How do you grip a protein surface where charged and greasy side chains sit side by side? Our target, a bacterial polymerase nucleotidyl transferase domain-containing protein, offers helices and loops that mix acidic residues and arginines with tryptophan and methionine. A binder has to cover the nonpolar parts without stranding the charges. Every structure and binding effect here is computed, with nothing measured.

The target: MSSETRRDEVLAILQQFKDRRGERYGITRIGLFGSVARGDSGPDSDIDVVYETDAPNLFRASHMRQELEEWMGCHVDVIRLRARMNPRLKARIQNEARYVT

The starting binder, a 118-residue nanobody: EVQLVESGGGLVQPGGSLRLSCTASGMIFNDKMMGWYRQAPGNQRELAATINGLGITFYADSVKGRFTISRDKNTVYLQMNSLKPEDTAVYYCHLREILRGGSQAQYWGQGTQVTVSS

Here is the predicted structure of the unmutated complex.
Amino acid sequence: MSSETRRDEVLAILQQFKDRRGERYGITRIGLFGSVARGDSGPDSDIDVVYETDAPNLFRASHMRQELEEWMGCHVDVIRLRARMNPRLKARIQNEARYVT
Amino acid sequence: EVQLVESGGGLVQPGGSLRLSCTASGMIFNDKMMGWYRQAPGNQRELAATINGLGITFYADSVKGRFTISRDKNTVYLQMNSLKPEDTAVYYCHLREILRGGSQAQYWGQGTQVTVSS
Repeated sequence: MSSETRRDEVLAILQQFKDRRGERYGITRIGLFGSVARGDSGPDSDIDVVYETDAPNLFRASHMRQELEEWMGCHVDVIRLRARMNPRLKARIQNEARYVT
Repeated sequence: EVQLVESGGGLVQPGGSLRLSCTASGMIFNDKMMGWYRQAPGNQRELAATINGLGITFYADSVKGRFTISRDKNTVYLQMNSLKPEDTAVYYCHLREILRGGSQAQYWGQGTQVTVSS
């Protein structure tokens, strides 16, 4: 399976998610990072999602992850981008992330 | 046990059409991610089209505008129009899901041959 086609599929679903759910979760930005974003994923690779929100809420974040898994048909890890976070992870996100519009 | 059975492949001339069907059994599939992948000789298997449980579709650039994926309960279809010789491949039905406990599973059909040749 083409890793670039997998990435494009995931980004298309993520764009629909932002369009339909952005206000519900207060999403200001949402993107894909990690192995799928780099184009070196396998068929079983987890999807790594990064987002920013104007209304951070732990229960909403949990619900968002569950809904993303339903939409993607696979496991999704969700990370909120924060000013204070592991600096290596933050730099990795900054270098790799592909955001939807 | 989950089983995916493809049908509808065959030999067709360039510009022709085929409709592939894949029937899934062994569970309820209408809320699962399903799709069609294809593999030409000597190549890796590649995605052609997917549809999720909400009806959101995705198409590879090579088939966009010519192929249409759709679904009906436990059956997924691929309408292939304006077929070209480069569409010649074995077409595989695919299903993926998240299992209880958070792990995921993939299922593949045995494949159906599509040959586009004058």

Numbering runs sequentially along each chain, with no antibody scheme. Each mutant is built on, and compared with, the best binder so far, called the template.

We begin with I56V in CDR2, where isoleucine rests against target Q16, R20 and W71. The predicted verdict is no gain, no loss, so the template stays. Valine, one carbon shorter, meets target I13 and Q16 instead, apparently an even trade.

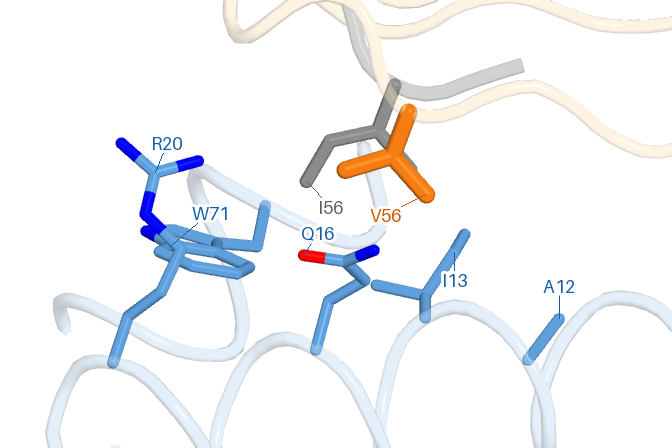
I56V beside target I13, Q16, R20 and W71, with the old side chain gray, the new one orange and target residues blue. These views use one predicted model apiece and draw its polar contacts as dashes; only those that persist from model to model count as bonds in the text.

Nearby in CDR2, L54V shortens a leucine that lies against target W71. This substitution greatly increases predicted affinity, and the mutant becomes the template. Valine still touches W71, while binder L47 loses contact with target E9. The contacts don't explain the gain, though a compact, less flexible side chain may suit the loop.

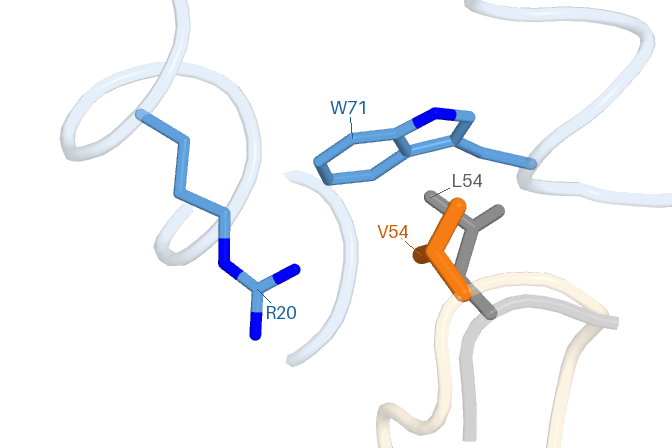
L54V with target R20 and W71.

Consider N52Y, which replaces a CDR2 asparagine hydrogen-bonded to the backbone of target W71. Predicted affinity falls far below the template's, and no reliable binding arrangement emerges. The bulky ring probably cannot fit where the small amide reaches the backbone.

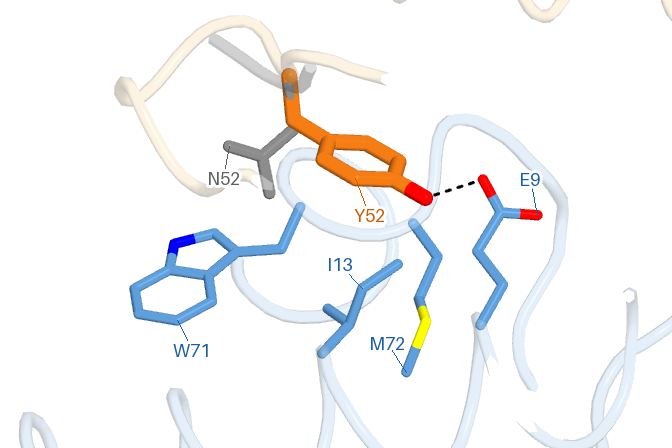
N52Y with target E9, I13, W71 and M72.

In CDR3, I98V trims a side chain lying along target G73, C74 and H75. The mutant is expected to roughly equal the template, which stays. Valine touches target E69, C74 and H75, so either branched side chain seems able to cover this stretch.

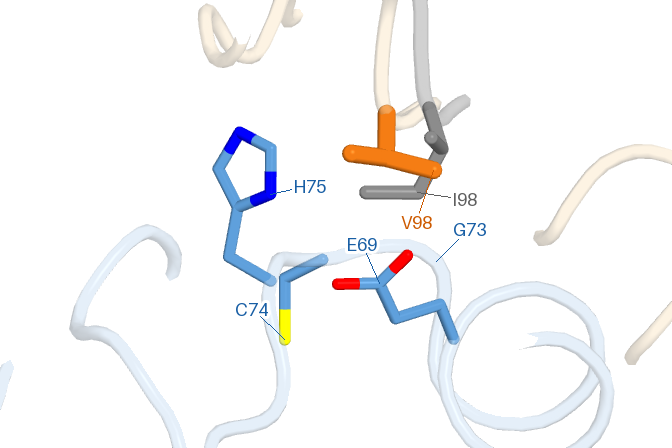
I98V with target E69, G73, C74 and H75.

The next mutant pairs M33Y, at a CDR1 methionine touching target M72, with I56H, at the isoleucine against target Q16, R20 and W71. Introducing both sharply lowers predicted binding, and the binder's placement becomes uncertain. Each puts a rigid ring in place of a nonpolar chain, and either could be responsible.

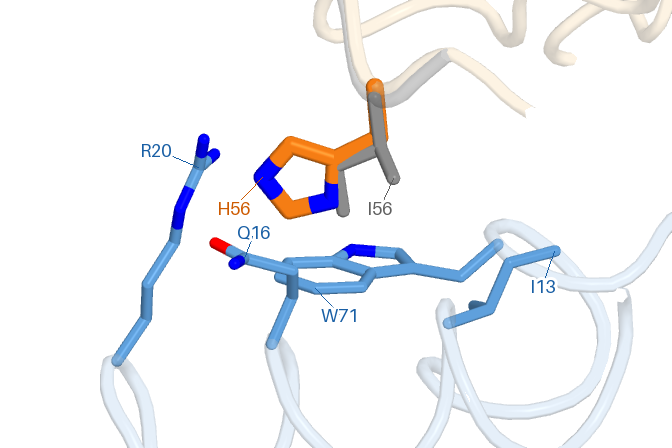
I56H, laid onto the earlier design's pose, with target I13, Q16, R20 and W71.

R96M changes a well-connected CDR3 residue. Although close to the like-charged target R6, this arginine forms a salt bridge with target E9, hydrogen-bonds to the backbone of M72 and touches G73. The model says the interface is much weaker. Methionine reaches target D44, G73 and C74, but such contacts seem a poor substitute for the lost charge pair and hydrogen bond.

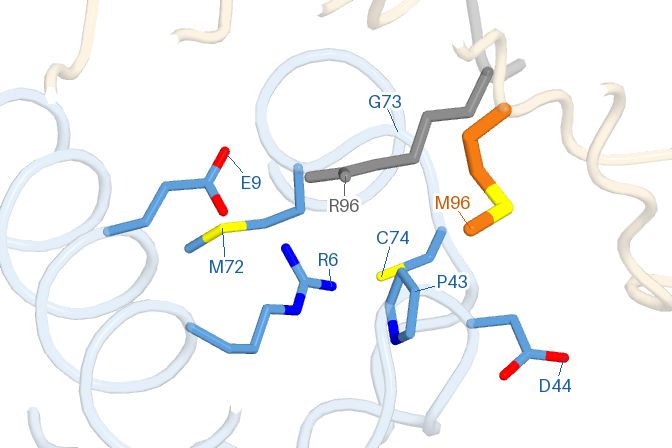
R96M with target R6, E9, D44, M72, G73 and C74.

I56S puts a small polar residue where isoleucine meets target Q16, R20 and W71. This one is a drop, predicted to bind far worse, with no dependable pose. Serine likely has too little nonpolar surface to cover the patch.

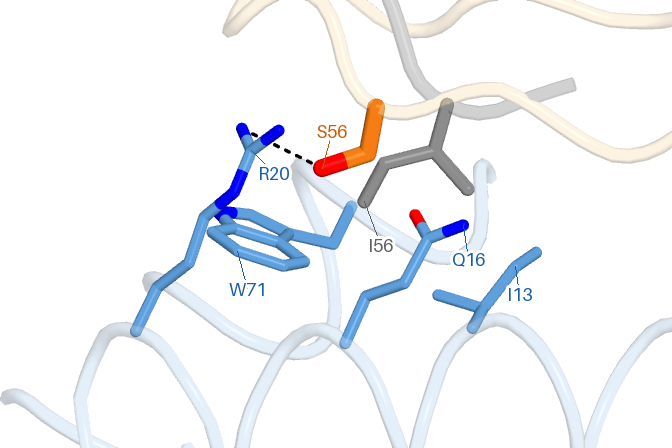
I56S with target I13, Q16, R20 and W71.

I56L keeps the size of that same isoleucine but moves its branch one carbon outward. The substitution decreases predicted affinity. Leucine retains target Q16 and W71 but misses R20, and binder D61 comes near the like-charged target D8. Since valine was tolerated without R20, the likelier lesson is that this position prefers branching next to the backbone.

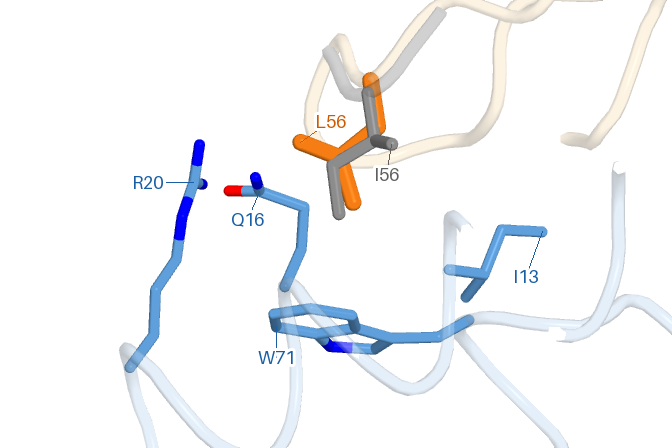
I56L with target I13, Q16, R20 and W71.

Now consider V54L with I98V, changing the valine against target W71 and the isoleucine along target G73, C74 and H75. Modelled affinity is lower than the template's. Leucine still meets W71, binder V98 touches target E69, G73 and C74, and binder L47 regains target E9. I98V alone was neutral, so suspicion falls on the return to leucine.

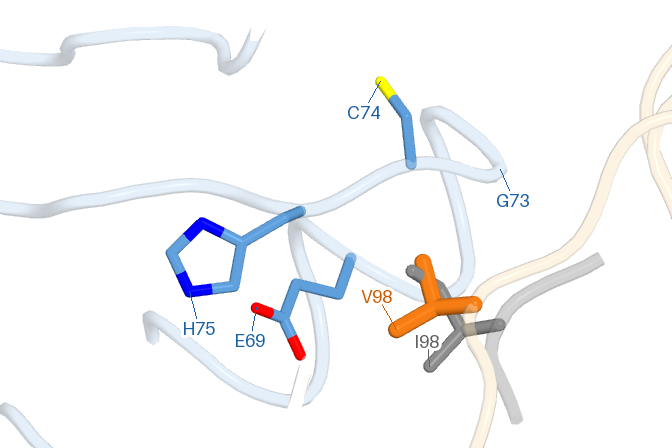
I98V with target E69, G73, C74 and H75.

V54I and I56T together alter the CDR2 residues beside target W71, the second of which also touches target Q16 and R20. The mutant is expected to fall far short of the template. Binder I54 contacts target R20 and W71, while binder T56 meets target I13 and Q16. Threonine has valine's shape but carries a hydroxyl, which may be unwelcome here; extra bulk at 54 could also be the cause.

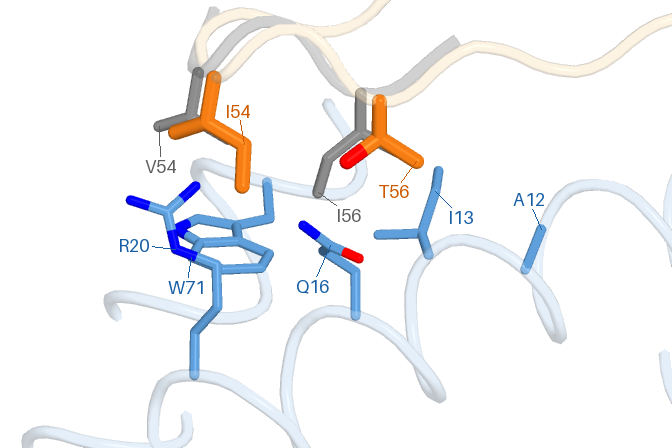
V54I and I56T with target I13, Q16, R20 and W71.

F58L removes a CDR2 ring that lies across target T5, D8 and E9. Introducing it greatly lowers predicted binding and leaves the docking unresolved. Leucine presumably cannot reproduce the broad, flat face that phenylalanine presents to this helix.

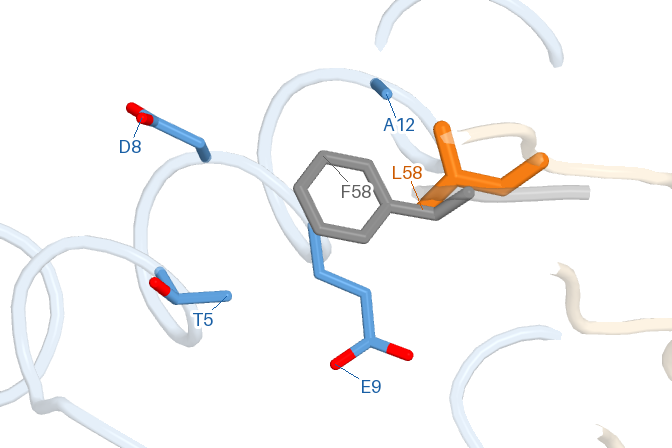
F58L with target T5, D8, E9 and A12.

I56V returns, at the isoleucine against target Q16, R20 and W71, alongside E97L, at a CDR3 glutamate that only grazes target G73. The model says the pair strengthens the interface, making this the new template. Binder V56 touches target I13, Q16 and W71, while binder L97 still just grazes G73. Binder L47 regains target E9, and the backbone of binder V54 hydrogen-bonds to target R20. I56V was neutral earlier, which points toward E97L, perhaps because it removes a negative charge near an acidic surface.

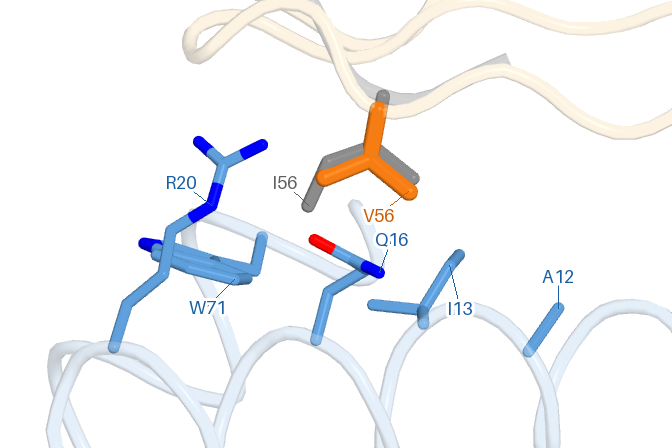
I56V with target I13, Q16, R20 and W71.

M33V shortens the methionine touching target M72, and comes with T57I, at a CDR2 threonine with no consistent target contact. The mutant is a keeper, predicted to bind better, and both substitutions enter the template. Valine keeps M72, and isoleucine makes no steady contact either. Elsewhere, binder Y37 and H94 now touch target P43, and binder T50 rests against target E9. The binder may be seating more closely, but neither substitution can be credited alone.

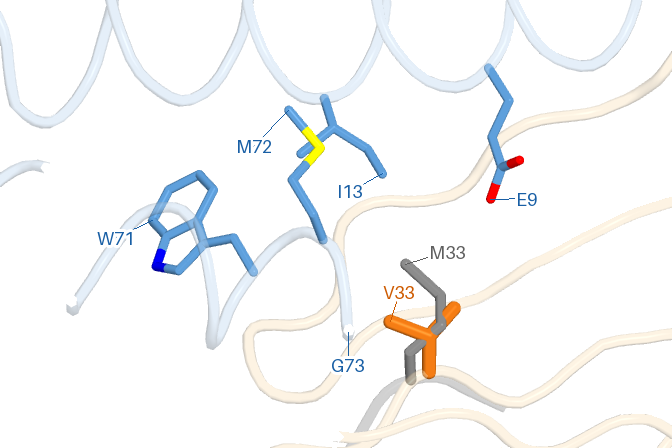
M33V with target E9, I13, W71, M72 and G73.

F58W enlarges the ring over target T5, D8 and E9, while L97D replaces a leucine whose backbone now hydrogen-bonds to that of target G73. Together they greatly decrease predicted affinity. Tryptophan adds target A12, but aspartate only brushes G73. Binder Y37 and H94 lose target P43, and binder L47 loses target T5. The larger ring may shift the binder, or the restored negative charge may be repelled.

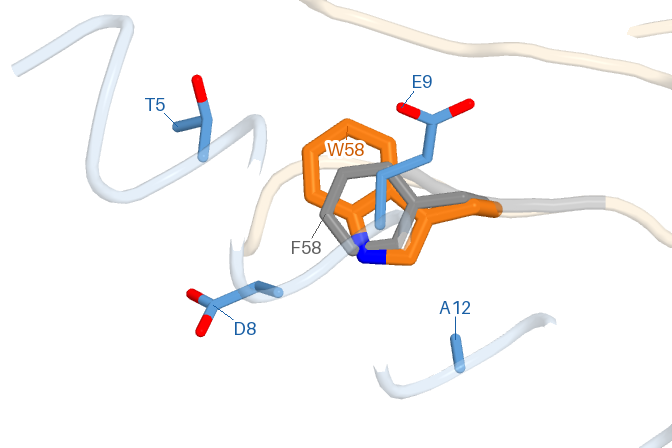
F58W with target T5, D8, E9 and A12.

Consider R96E, which reverses the charge of the arginine that pairs with target E9 and now hydrogen-bonds to the backbones of target P43 and M72. Predicted affinity is far below the template's, with no trustworthy pose. Glutamate cannot donate those hydrogen bonds and would likely repel E9, which nearby target R6 does not appear to offset.

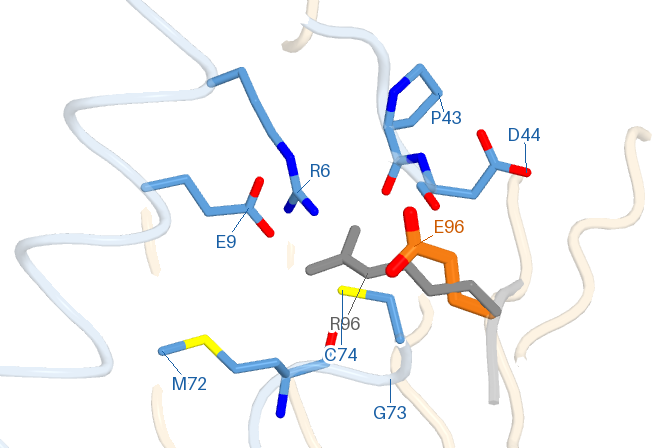
R96E, laid onto the earlier design's pose, with target R6, E9, P43 and M72.

V56I restores isoleucine where valine touches target I13, Q16 and W71. The mutant is expected to bind about as well as the template, so valine stays. Isoleucine trades I13 for target R20, again suggesting that these two side chains are interchangeable here.

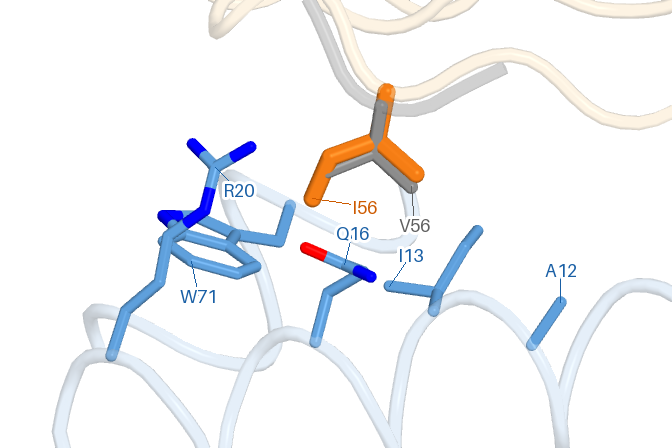
V56I with target I13, Q16, R20 and W71.

D31S removes a CDR1 aspartate sitting against the like-charged target E70, and S103L enlarges a CDR3 serine that skims target H75. Introducing them leaves predicted binding about the same, and the template is unchanged. Both new residues make only glancing contact, and binder Q104 loses a hydrogen bond to H75. Any relief of repulsion may be small or cancelled out.

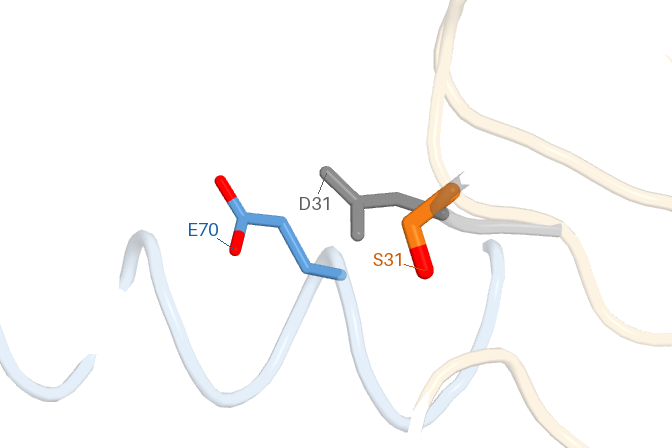
D31S with target E70.

V54S changes the valine now against target R20 and W71, while R96Q neutralizes the arginine tied to target E9 and the backbones of P43 and M72. The model says the interface weakens greatly. Serine has no lasting contact, glutamine only skims target R6 and E9, and binder Y37 and T50 lose their packing against target P43 and E9, respectively. The missing arginine fits earlier results, but serine's share is unknown.

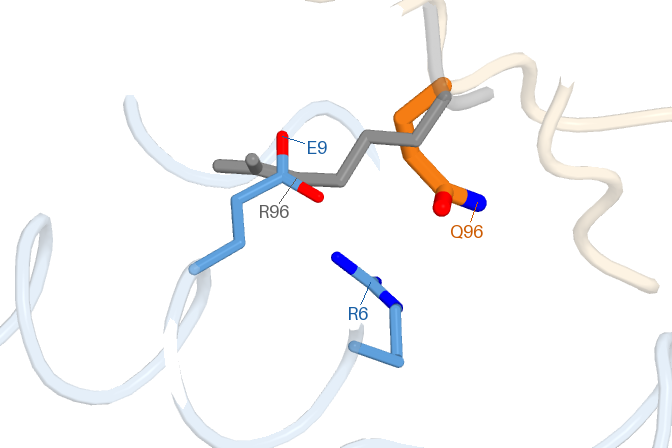
R96Q with target R6 and E9, the old binder laid onto the new pose.

D31P replaces the aspartate against target E70, and L97I changes the leucine whose backbone bonds to target G73. This mutant is a drop, predicted to bind worse. Proline makes no steady contact, and isoleucine only grazes G73. Binder K32 gains a salt bridge with E70, but binder H94 loses target P43, and binder I98 and Q104 give up contacts with target H75. Either substitution may reshape its loop, at a cost the new charge pair doesn't repay.

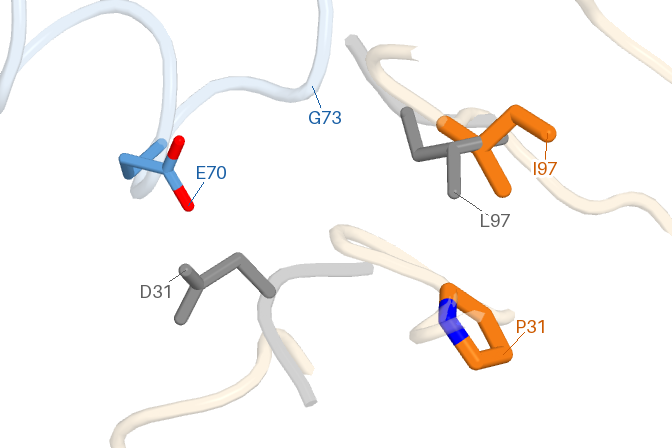
D31P and L97I with target E70 and G73.

The best design overall carries M33V, L54V, I56V, T57I and E97L. It is predicted to bind far better than the starting nanobody, with a confidently modelled interface.

Its sequence: EVQLVESGGGLVQPGGSLRLSCTASGMIFNDKVMGWYRQAPGNQRELAATINGVGVIFYADSVKGRFTISRDKNTVYLQMNSLKPEDTAVYYCHLRLILRGGSQAQYWGQGTQVTVSS

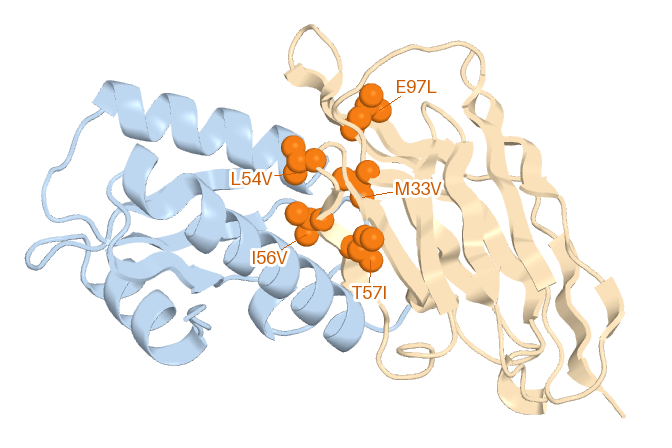
The whole final complex, with the target pale blue, the binder pale orange and side chains that differ from the start as orange spheres.

So what does this target want? The predictions favor arginine at binder position 96, bridging to target E9 and hydrogen-bonding to the target backbone. In CDR2, they favor asparagine at 52 for the backbone of target W71, and phenylalanine at 58 across target T5, D8 and E9. The patch around target W71 suits compact nonpolar side chains branched next to the backbone: valine at binder 54, and valine or isoleucine at 56. In CDR3, either of those serves at 98, while leucine at 97 appears preferable to an acid. Valine at 33 and isoleucine at 57 are supported only as a pair.

The predictions argue against replacing the arginine at 96, putting tyrosine at 52, using leucine at 54, 56 or 58, and placing serine at 56. Other polar residues or larger rings in CDR2 also fare badly, though only in double mutants, so those warnings are less certain.